Mutating a minibinder against a 5-formyltetrahydrofolate cyclo-ligase family protein

The target was a 5-formyltetrahydrofolate cyclo-ligase family protein from Candidatus Nitrosocosmicus oleophilus.

Target sequence: MSAQQRFLGSKYFSESKVIGLYYPILNEVQTFQIMSQAVLNLKTVCLPTIVDEQISFFKYDPTKSLKVGKYGIMEPETSSENMNHLLDIVITPGVVFDVTGNRIGYGKGYYDKFFNSIGFQNMTLVGLGYDFQLILEKIICNDQDVKMNTLISEKRMINVN

Starting binder sequence: MIFLPISKEEKTFEEFEEYAKKELTEKFGDKIDPKYINSKLFKRILEIAFIMFGGREFTLKLI

In silico complex, binder last:
Amino acid sequence: MSAQQRFLGSKYFSESKVIGLYYPILNEVQTFQIMSQAVLNLKTVCLPTIVDEQISFFKYDPTKSLKVGKYGIMEPETSSENMNHLLDIVITPGVVFDVTGNRIGYGKGYYDKFFNSIGFQNMTLVGLGYDFQLILEKIICNDQDVKMNTLISEKRMINVN
Amino acid sequence: MIFLPISKEEKTFEEFEEYAKKELTEKFGDKIDPKYINSKLFKRILEIAFIMFGGREFTLKLI
Repeated sequence: MSAQQRFLGSKYFSESKVIGLYYPILNEVQTFQIMSQAVLNLKTVCLPTIVDEQISFFKYDPTKSLKVGKYGIMEPETSSENMNHLLDIVITPGVVFDVTGNRIGYGKGYYDKFFNSIGFQNMTLVGLGYDFQLILEKIICNDQDVKMNTLISEKRMINVN
Repeated sequence: MIFLPISKEEKTFEEFEEYAKKELTEKFGDKIDPKYINSKLFKRILEIAFIMFGGREFTLKLI
């Protein structure tokens, strides 16, 4: 069972309507099964874009091509609908997660800034990764770092709060 | 917040670890706790980062 399949079998997927989903880069856990199943289940998929040094989520249209955005990340065209305030779940990438929900990202802090700027009290934040990315040791963090509500790997789901 | 730029060069983990420690010490000297950069935690974070980046260029937040 992959991490994607574990998410797809969860209540987080079945109950969601508007999913913020990353487009995988490097060796990140893939998200294409989540994208396709969300579309088939008539859910709205939103992908992140960098606009004015800030991340924003835009509606994914599977009939249109994606463009190469800032830092080489594949992004939706900016003409699509901005969905920042409609997200009910955000699948969040990271390099390392600890089992208490702390995350080490890619260093620009875009996700932490995004969550702090729009508010995340009505969102479920899901850290998606391989099980080797989940560590028992506590990650050093600060007041601006946002914790995940749930961590999902191919081996387990950890509900943090 | 401390960032470690990771280059596109193909490297072994040992070369990556040596590079990372050198870069952090040179750029952030007094701000880096020597006990942290020599800790099992830091090494584990670097091992995971090396796997995830595959030697490609990205900025990694380590502190």

All structures and outcomes here came from a structural model, and remain plausible predictions that no measurement has checked.

The first mutant had leucine in place of Phe3, a first-strand residue with no lasting target contact, and glutamine in place of Met52, in the third helix. Met52 had shared a backbone hydrogen bond with target Asn27 and lain against Glu28, Phe132 and Gln133. Predicted affinity fell, and the parent sequence was kept. Leu3 reached target Gly107 and Lys108, while Gln52 still bonded to Asn27 but lost Glu28. A polar amide may suit the surface of Phe132 less than methionine does, though either mutation could have been responsible.

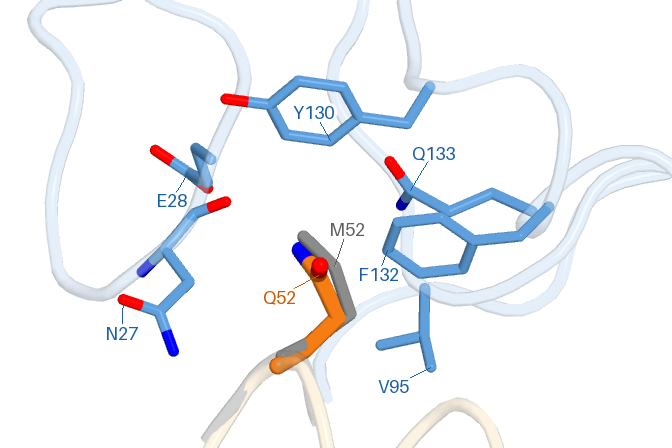
Glutamine in place of Met52 near target Asn27, Phe132 and Gln133, with the old side chain gray, the new one orange and target residues blue. Throughout, dashed lines are the polar contacts of just the one model drawn; only those that persist from model to model count as bonds in the text.

The next mutant put tryptophan in place of Ile45, which had rested on target Val96 and Ile104 from the third helix. It ranked far lower and was dropped. The model could not place the binder reliably, so no new contacts could be read. The large indole ring probably did not fit the space that isoleucine had filled.

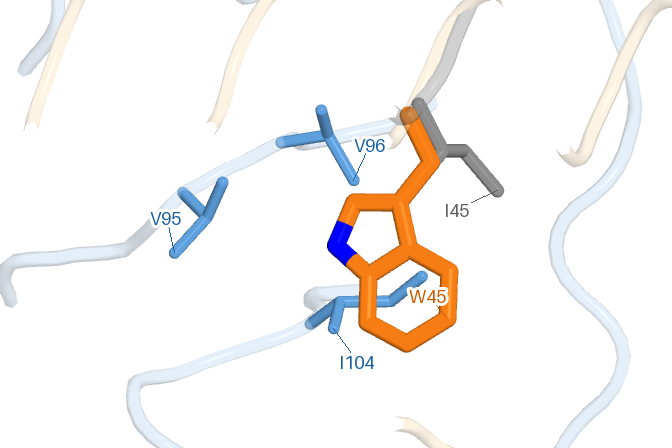
Tryptophan in place of Ile45, with target Val95, Val96 and Ile104.

Serine was tried in place of Met1, at the binder's N-terminus, where there had been no consistent target contact. This was predicted to stabilize the complex, and the mutant became the parent sequence. Ser1 grazed target Asn142, and binder Phe3 gained contact with target Lys108, while binder Phe58 left target Leu26. A small polar residue may have let the first strand settle more easily, but these modest changes offered no firm explanation.

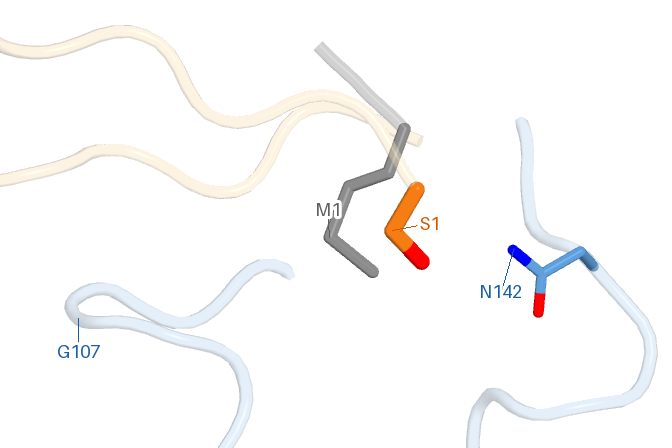
Serine in place of Met1, with target Gly107 and Asn142.

Valine in place of Phe53 was paired with leucine in place of Ile63. Phe53, in the third helix, had covered target Leu26, Val95 and Tyr106, and Ile63, ending the second strand, had just brushed target Asn142. Predicted affinity held level, and neither mutation was retained. Val53 only skimmed Leu26, but Leu63 settled on target Ile140 and binder Phe58 returned to Leu26. Those new hydrophobic contacts may have offset the missing ring.

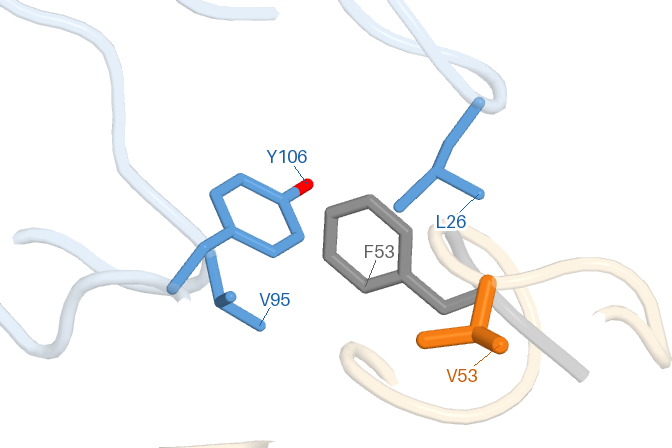
Valine in place of Phe53, with target Leu26, Val95 and Tyr106.

Another mutant carried isoleucine in place of Ala49, a third-helix residue lightly touching target Val95, and alanine in place of Arg56, a loop residue lying against target Leu26. The result was a predicted loss, so the parent sequence stood. Ile49 met Val95 more fully and Ala56 still reached Leu26, but binder Ile45 came away from target Val96. The added bulk one helical turn from Ile45 may have displaced it, although the two mutations were not separated.

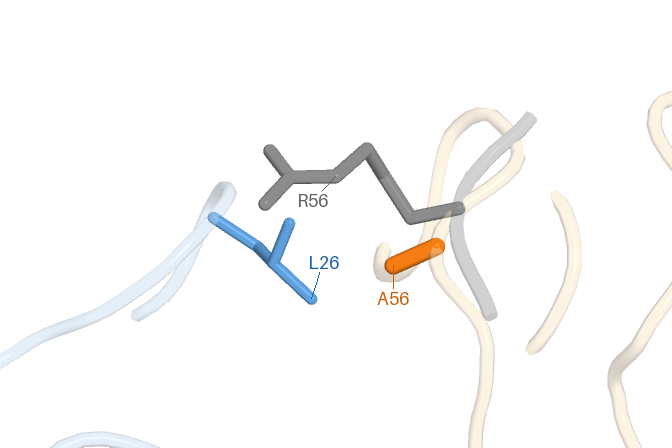
Alanine in place of Arg56, with target Leu26.

Lysine in place of Arg44 came together with histidine in place of Arg56. Arg44, in the third helix, had made only glancing contact with target Ile135, and Arg56 had leaned on target Leu26. The mutant ranked higher, and both mutations were carried forward. Lys44 laid its hydrocarbon stem along Ile135 and formed a salt bridge with target Glu137, while His56 maintained the Leu26 contact. The charge pair was the most visible change, but that did not establish it as the cause.

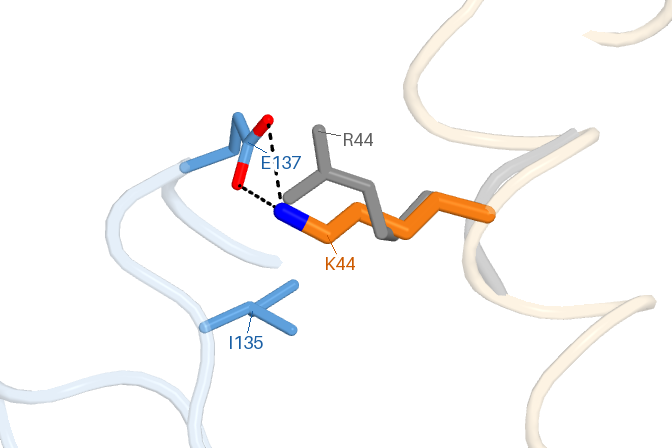
Lysine in place of Arg44, with target Ile135 and Glu137.

Next came serine in place of Lys44, the partner of target Ile135 and Glu137, and asparagine in place of Thr59. Thr59, in the second strand, had sat against target Gly107 and hydrogen-bonded to it, backbone to backbone. The pair was predicted to destabilize the complex and was discarded. Ser44, short and uncharged, lost the salt bridge. Asn59 kept its backbone bond but not the close fit, and binder Lys61 lost a backbone bond to target Gly105. Threonine generally favors strands more than asparagine does, so both sites could have contributed.

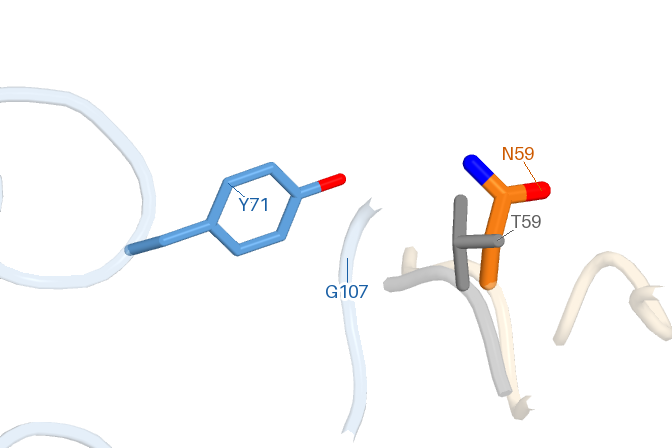
Asparagine in place of Thr59, with target Tyr71 and Gly107.

Tyrosine was tested in place of Ile51, a third-helix residue that touched target Phe132 and hydrogen-bonded to target Asn27 through its backbone. The ranking hardly moved, and isoleucine stayed. Tyr51 made the same contacts. The backbone bond needed no particular side chain, and there was apparently room for a ring without any benefit from it.

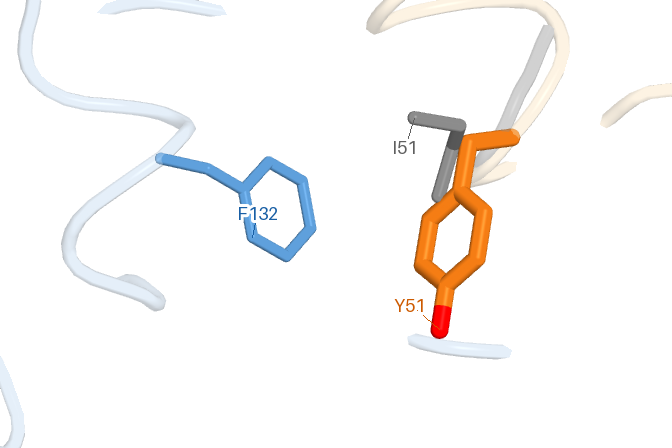
Tyrosine in place of Ile51, with target Phe132.

One mutant combined tyrosine in place of Phe3, which had lain against target Lys108 and Gly109, with tyrosine in place of Ile48, which had nestled among target Val95, Val96, Phe132 and Gln133 from the third helix. Predicted affinity fell sharply, and the mutant was set aside. Tyr3 preserved the old contacts, whereas Tyr48 exchanged Val95 and Gln133 for Ile135. Binder Lys44, Met52 and Leu60 lost target Ile135, Phe132 and Val95, respectively. The pattern suggested crowding at position 48, though that mutation was not tested alone.

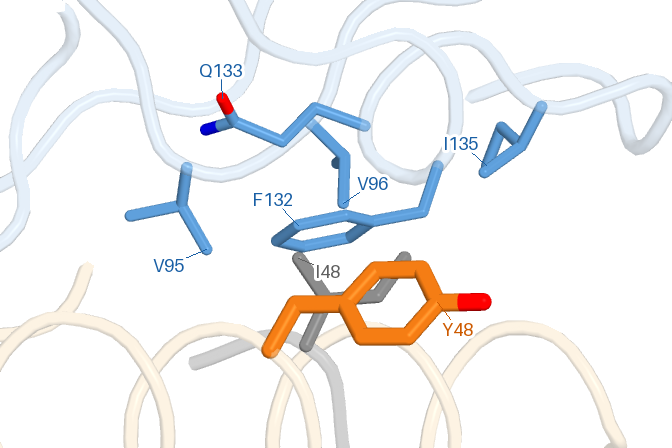
Tyrosine in place of Ile48, with target Val95, Val96, Phe132, Gln133 and Ile135.

Leucine in place of Phe16, a first-helix residue without regular target contact, was combined with phenylalanine in place of Ile63, which had faintly touched target Asn142. This brought a predicted gain, and the mutant took over as the parent sequence. Leu16 stayed off the interface, Phe63 lay against target Ile140, and binder Met52 regained its backbone bond with target Asn27. The ring may have covered Ile140 better than leucine had in the earlier pairing, but an effect of Leu16 within the binder was also possible.

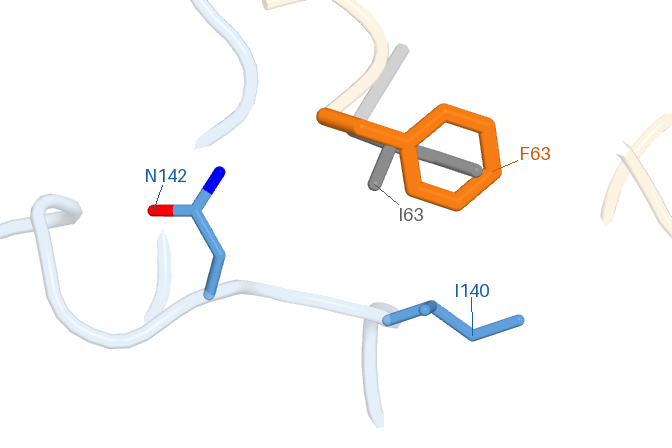
Phenylalanine in place of Ile63, with target Ile140 and Asn142.

The following mutant had glutamine in place of Leu62, a second-strand residue only marginally in touch with target Ile140. The predicted loss was large, and leucine was kept. Gln62 held no lasting target contact, and the binder shifted on the target. Binder Phe3 left target Lys108, and binder Met52 and Phe53 both left target Glu28. So light an original contact could hardly explain this, and the leucine may instead have been supporting the binder's own fold.

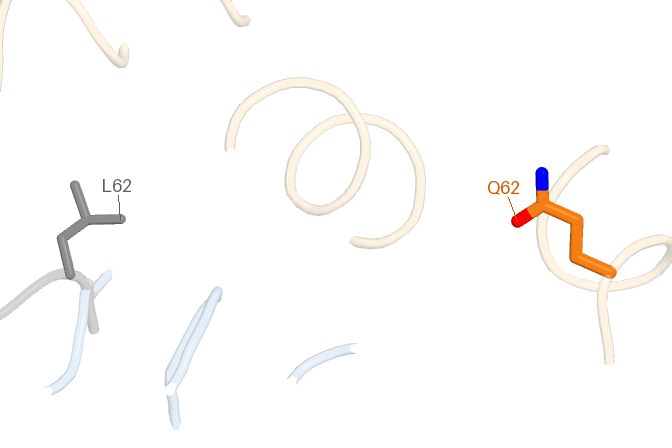
Glutamine in place of Leu62, with the old binder superimposed on the new pose.

Isoleucine went in place of Leu60, which had pressed against target Val95 from the second strand. Predicted affinity was essentially unchanged, so the parent sequence remained. Ile60 lightly contacted target Ile104, Gly105 and Tyr106 instead, and binder Ile48 also lost Val95. A hydrophobic side chain of equal size seemed to be tolerated despite the rearrangement.

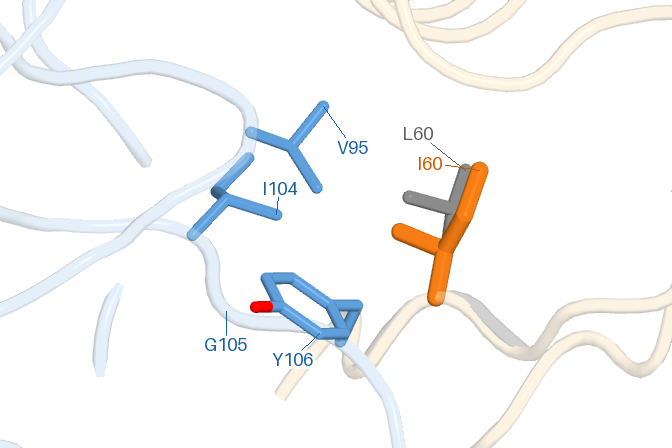
Isoleucine in place of Leu60, with target Val95, Ile104, Gly105 and Tyr106.

Proline in place of Gly29, a loop residue with no stable target contact, accompanied arginine in place of Lys44, which had touched target Ile135 and paired with Glu137. The mutant ranked about level and was not adopted. Pro29 made no contact either, and Arg44 merely brushed target Phe132 and Ile135, without the salt bridge. Unless the proline compensated, that bridge mattered little, which argued against crediting the earlier predicted gain to lysine alone.

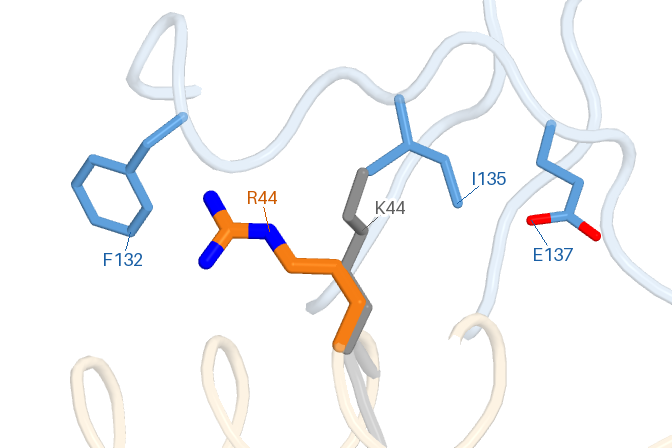
Arginine in place of Lys44, with target Phe132, Ile135 and Glu137.

Valine was then put in place of Lys40, a third-helix residue that had not engaged the target. There was no appreciable predicted gain or loss, and lysine stayed. Val40 likewise remained clear of the target, although neighboring binder Leu41 lost contact with target Glu137. The position probably lay too far outside the interface to matter much.

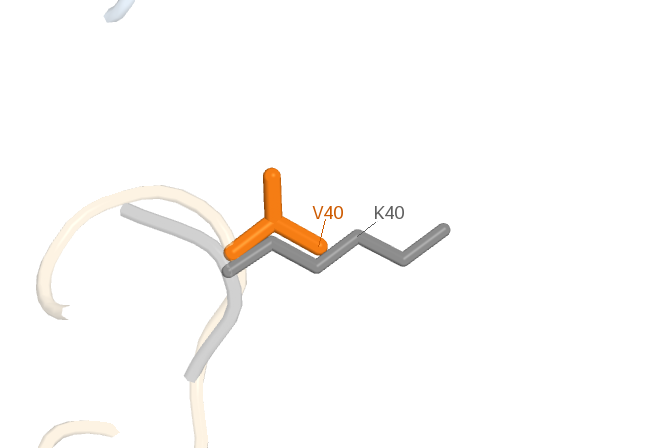
Valine in place of Lys40, with no target residue near enough to show.

A further mutant placed alanine in place of Tyr36, which had reached target Ile140 from the second helix, and valine in place of Ile48, the neighbor of target Val95, Val96, Phe132 and Gln133. It ranked lower and was not pursued. Ala36 lost Ile140, while Val48 kept its partners. Binder Ile45 left target Val96, Phe53 left target Val95, and Lys44 lost its salt bridge. New contacts from binder Ser1 and Leu41 did not make up the difference. Shrinking both side chains probably left the hydrophobic interface less well filled.

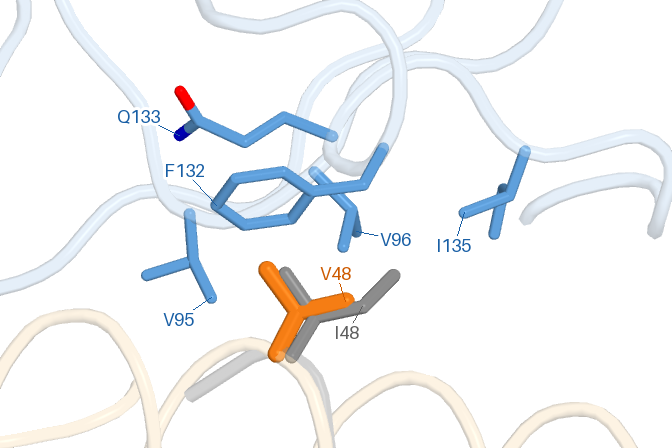
Valine in place of Ile48, with target Val95, Val96, Phe132, Gln133 and Ile135.

Methionine in place of Tyr36, beside target Ile140, was tried with valine in place of Leu60, beside target Val95. Predicted affinity fell, leaving the parent sequence as it was. Met36 still reached Ile140, but Val60 only grazed target Ile104 and Gly105. Binder Ser1 gained a hydrogen bond to target Asn142, and binder Ile45 lost target Val96. Since isoleucine had been tolerated at position 60 without touching Val95, valine's smaller size or the missing ring at position 36 seemed likelier causes.

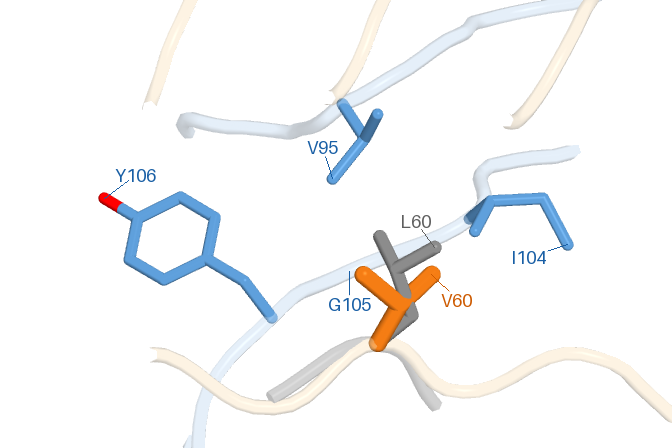
Valine in place of Leu60, with target Val95, Ile104, Gly105 and Tyr106.

Methionine in place of Leu60, the contact for target Val95, was also paired with arginine in place of Lys61. Lys61 had bonded to the backbone of target Gly105, lain against Gly109 and formed salt bridges with Asp112 and Asp145. The mutant was predicted to destabilize the complex, and neither mutation was kept. Met60 touched Val95 and Ile104, and Arg61 retained the polar bonds but lost Gly109. Binder Ile48 left Val95, and Phe53 left target Glu28. The longer side chains may have disturbed the surrounding fit, though their effects could not be told apart.

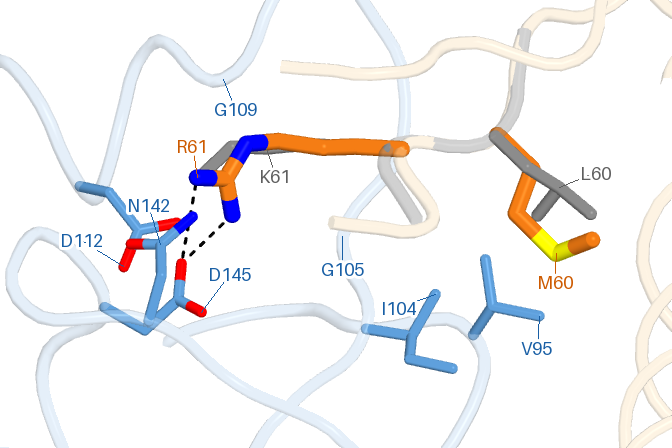
Methionine in place of Leu60 and arginine in place of Lys61, with target Val95, Ile104, Gly105, Gly109, Asp112 and Asp145.

The best design overall carried Ser1, Leu16, Lys44, His56 and Phe63. It ranked far higher than the starting binder, and its interface was modelled with confidence.

Final binder sequence: SIFLPISKEEKTFEELEEYAKKELTEKFGDKIDPKYINSKLFKKILEIAFIMFGGHEFTLKLF

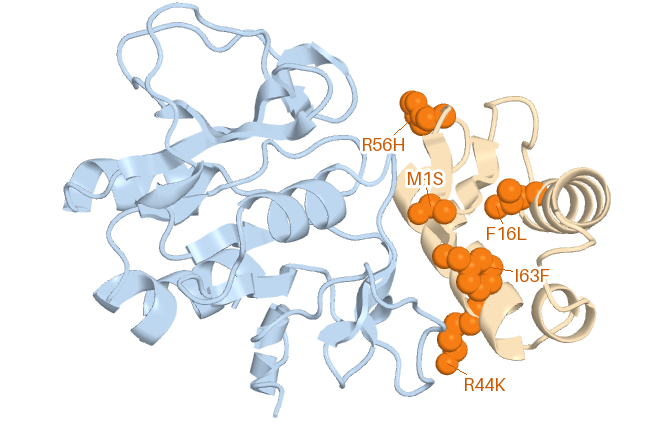
The final complex, with the target pale blue, the binder pale orange and side chains that differ from the start as orange spheres.

Taken together, the predictions favored a closely fitted hydrophobic helix over target Val95, Val96, Ile104 and Phe132. Binder positions 45 and 48 were best served by isoleucine, with methionine at 52 and its backbone bonded to target Asn27. Positions 51 and 53 were more forgiving. In the second strand, they favored Thr59 and Lys61 bonding to the backbone of target Gly107 and Gly105, leucine or isoleucine at 60, and lysine's positive charge facing target Asp112 and Asp145.

Around the edges, the favored design had a small polar residue at position 1, histidine at 56 by target Leu26, aromatic rings at 36 and 63 against target Ile140, and a long basic side chain at 44 near target Ile135. Much of this evidence came from paired mutations. The predictions weighed most heavily against large rings at 45 and probably 48, and against a polar residue at 62, where a leucine with little target contact appeared to hold the binder in position.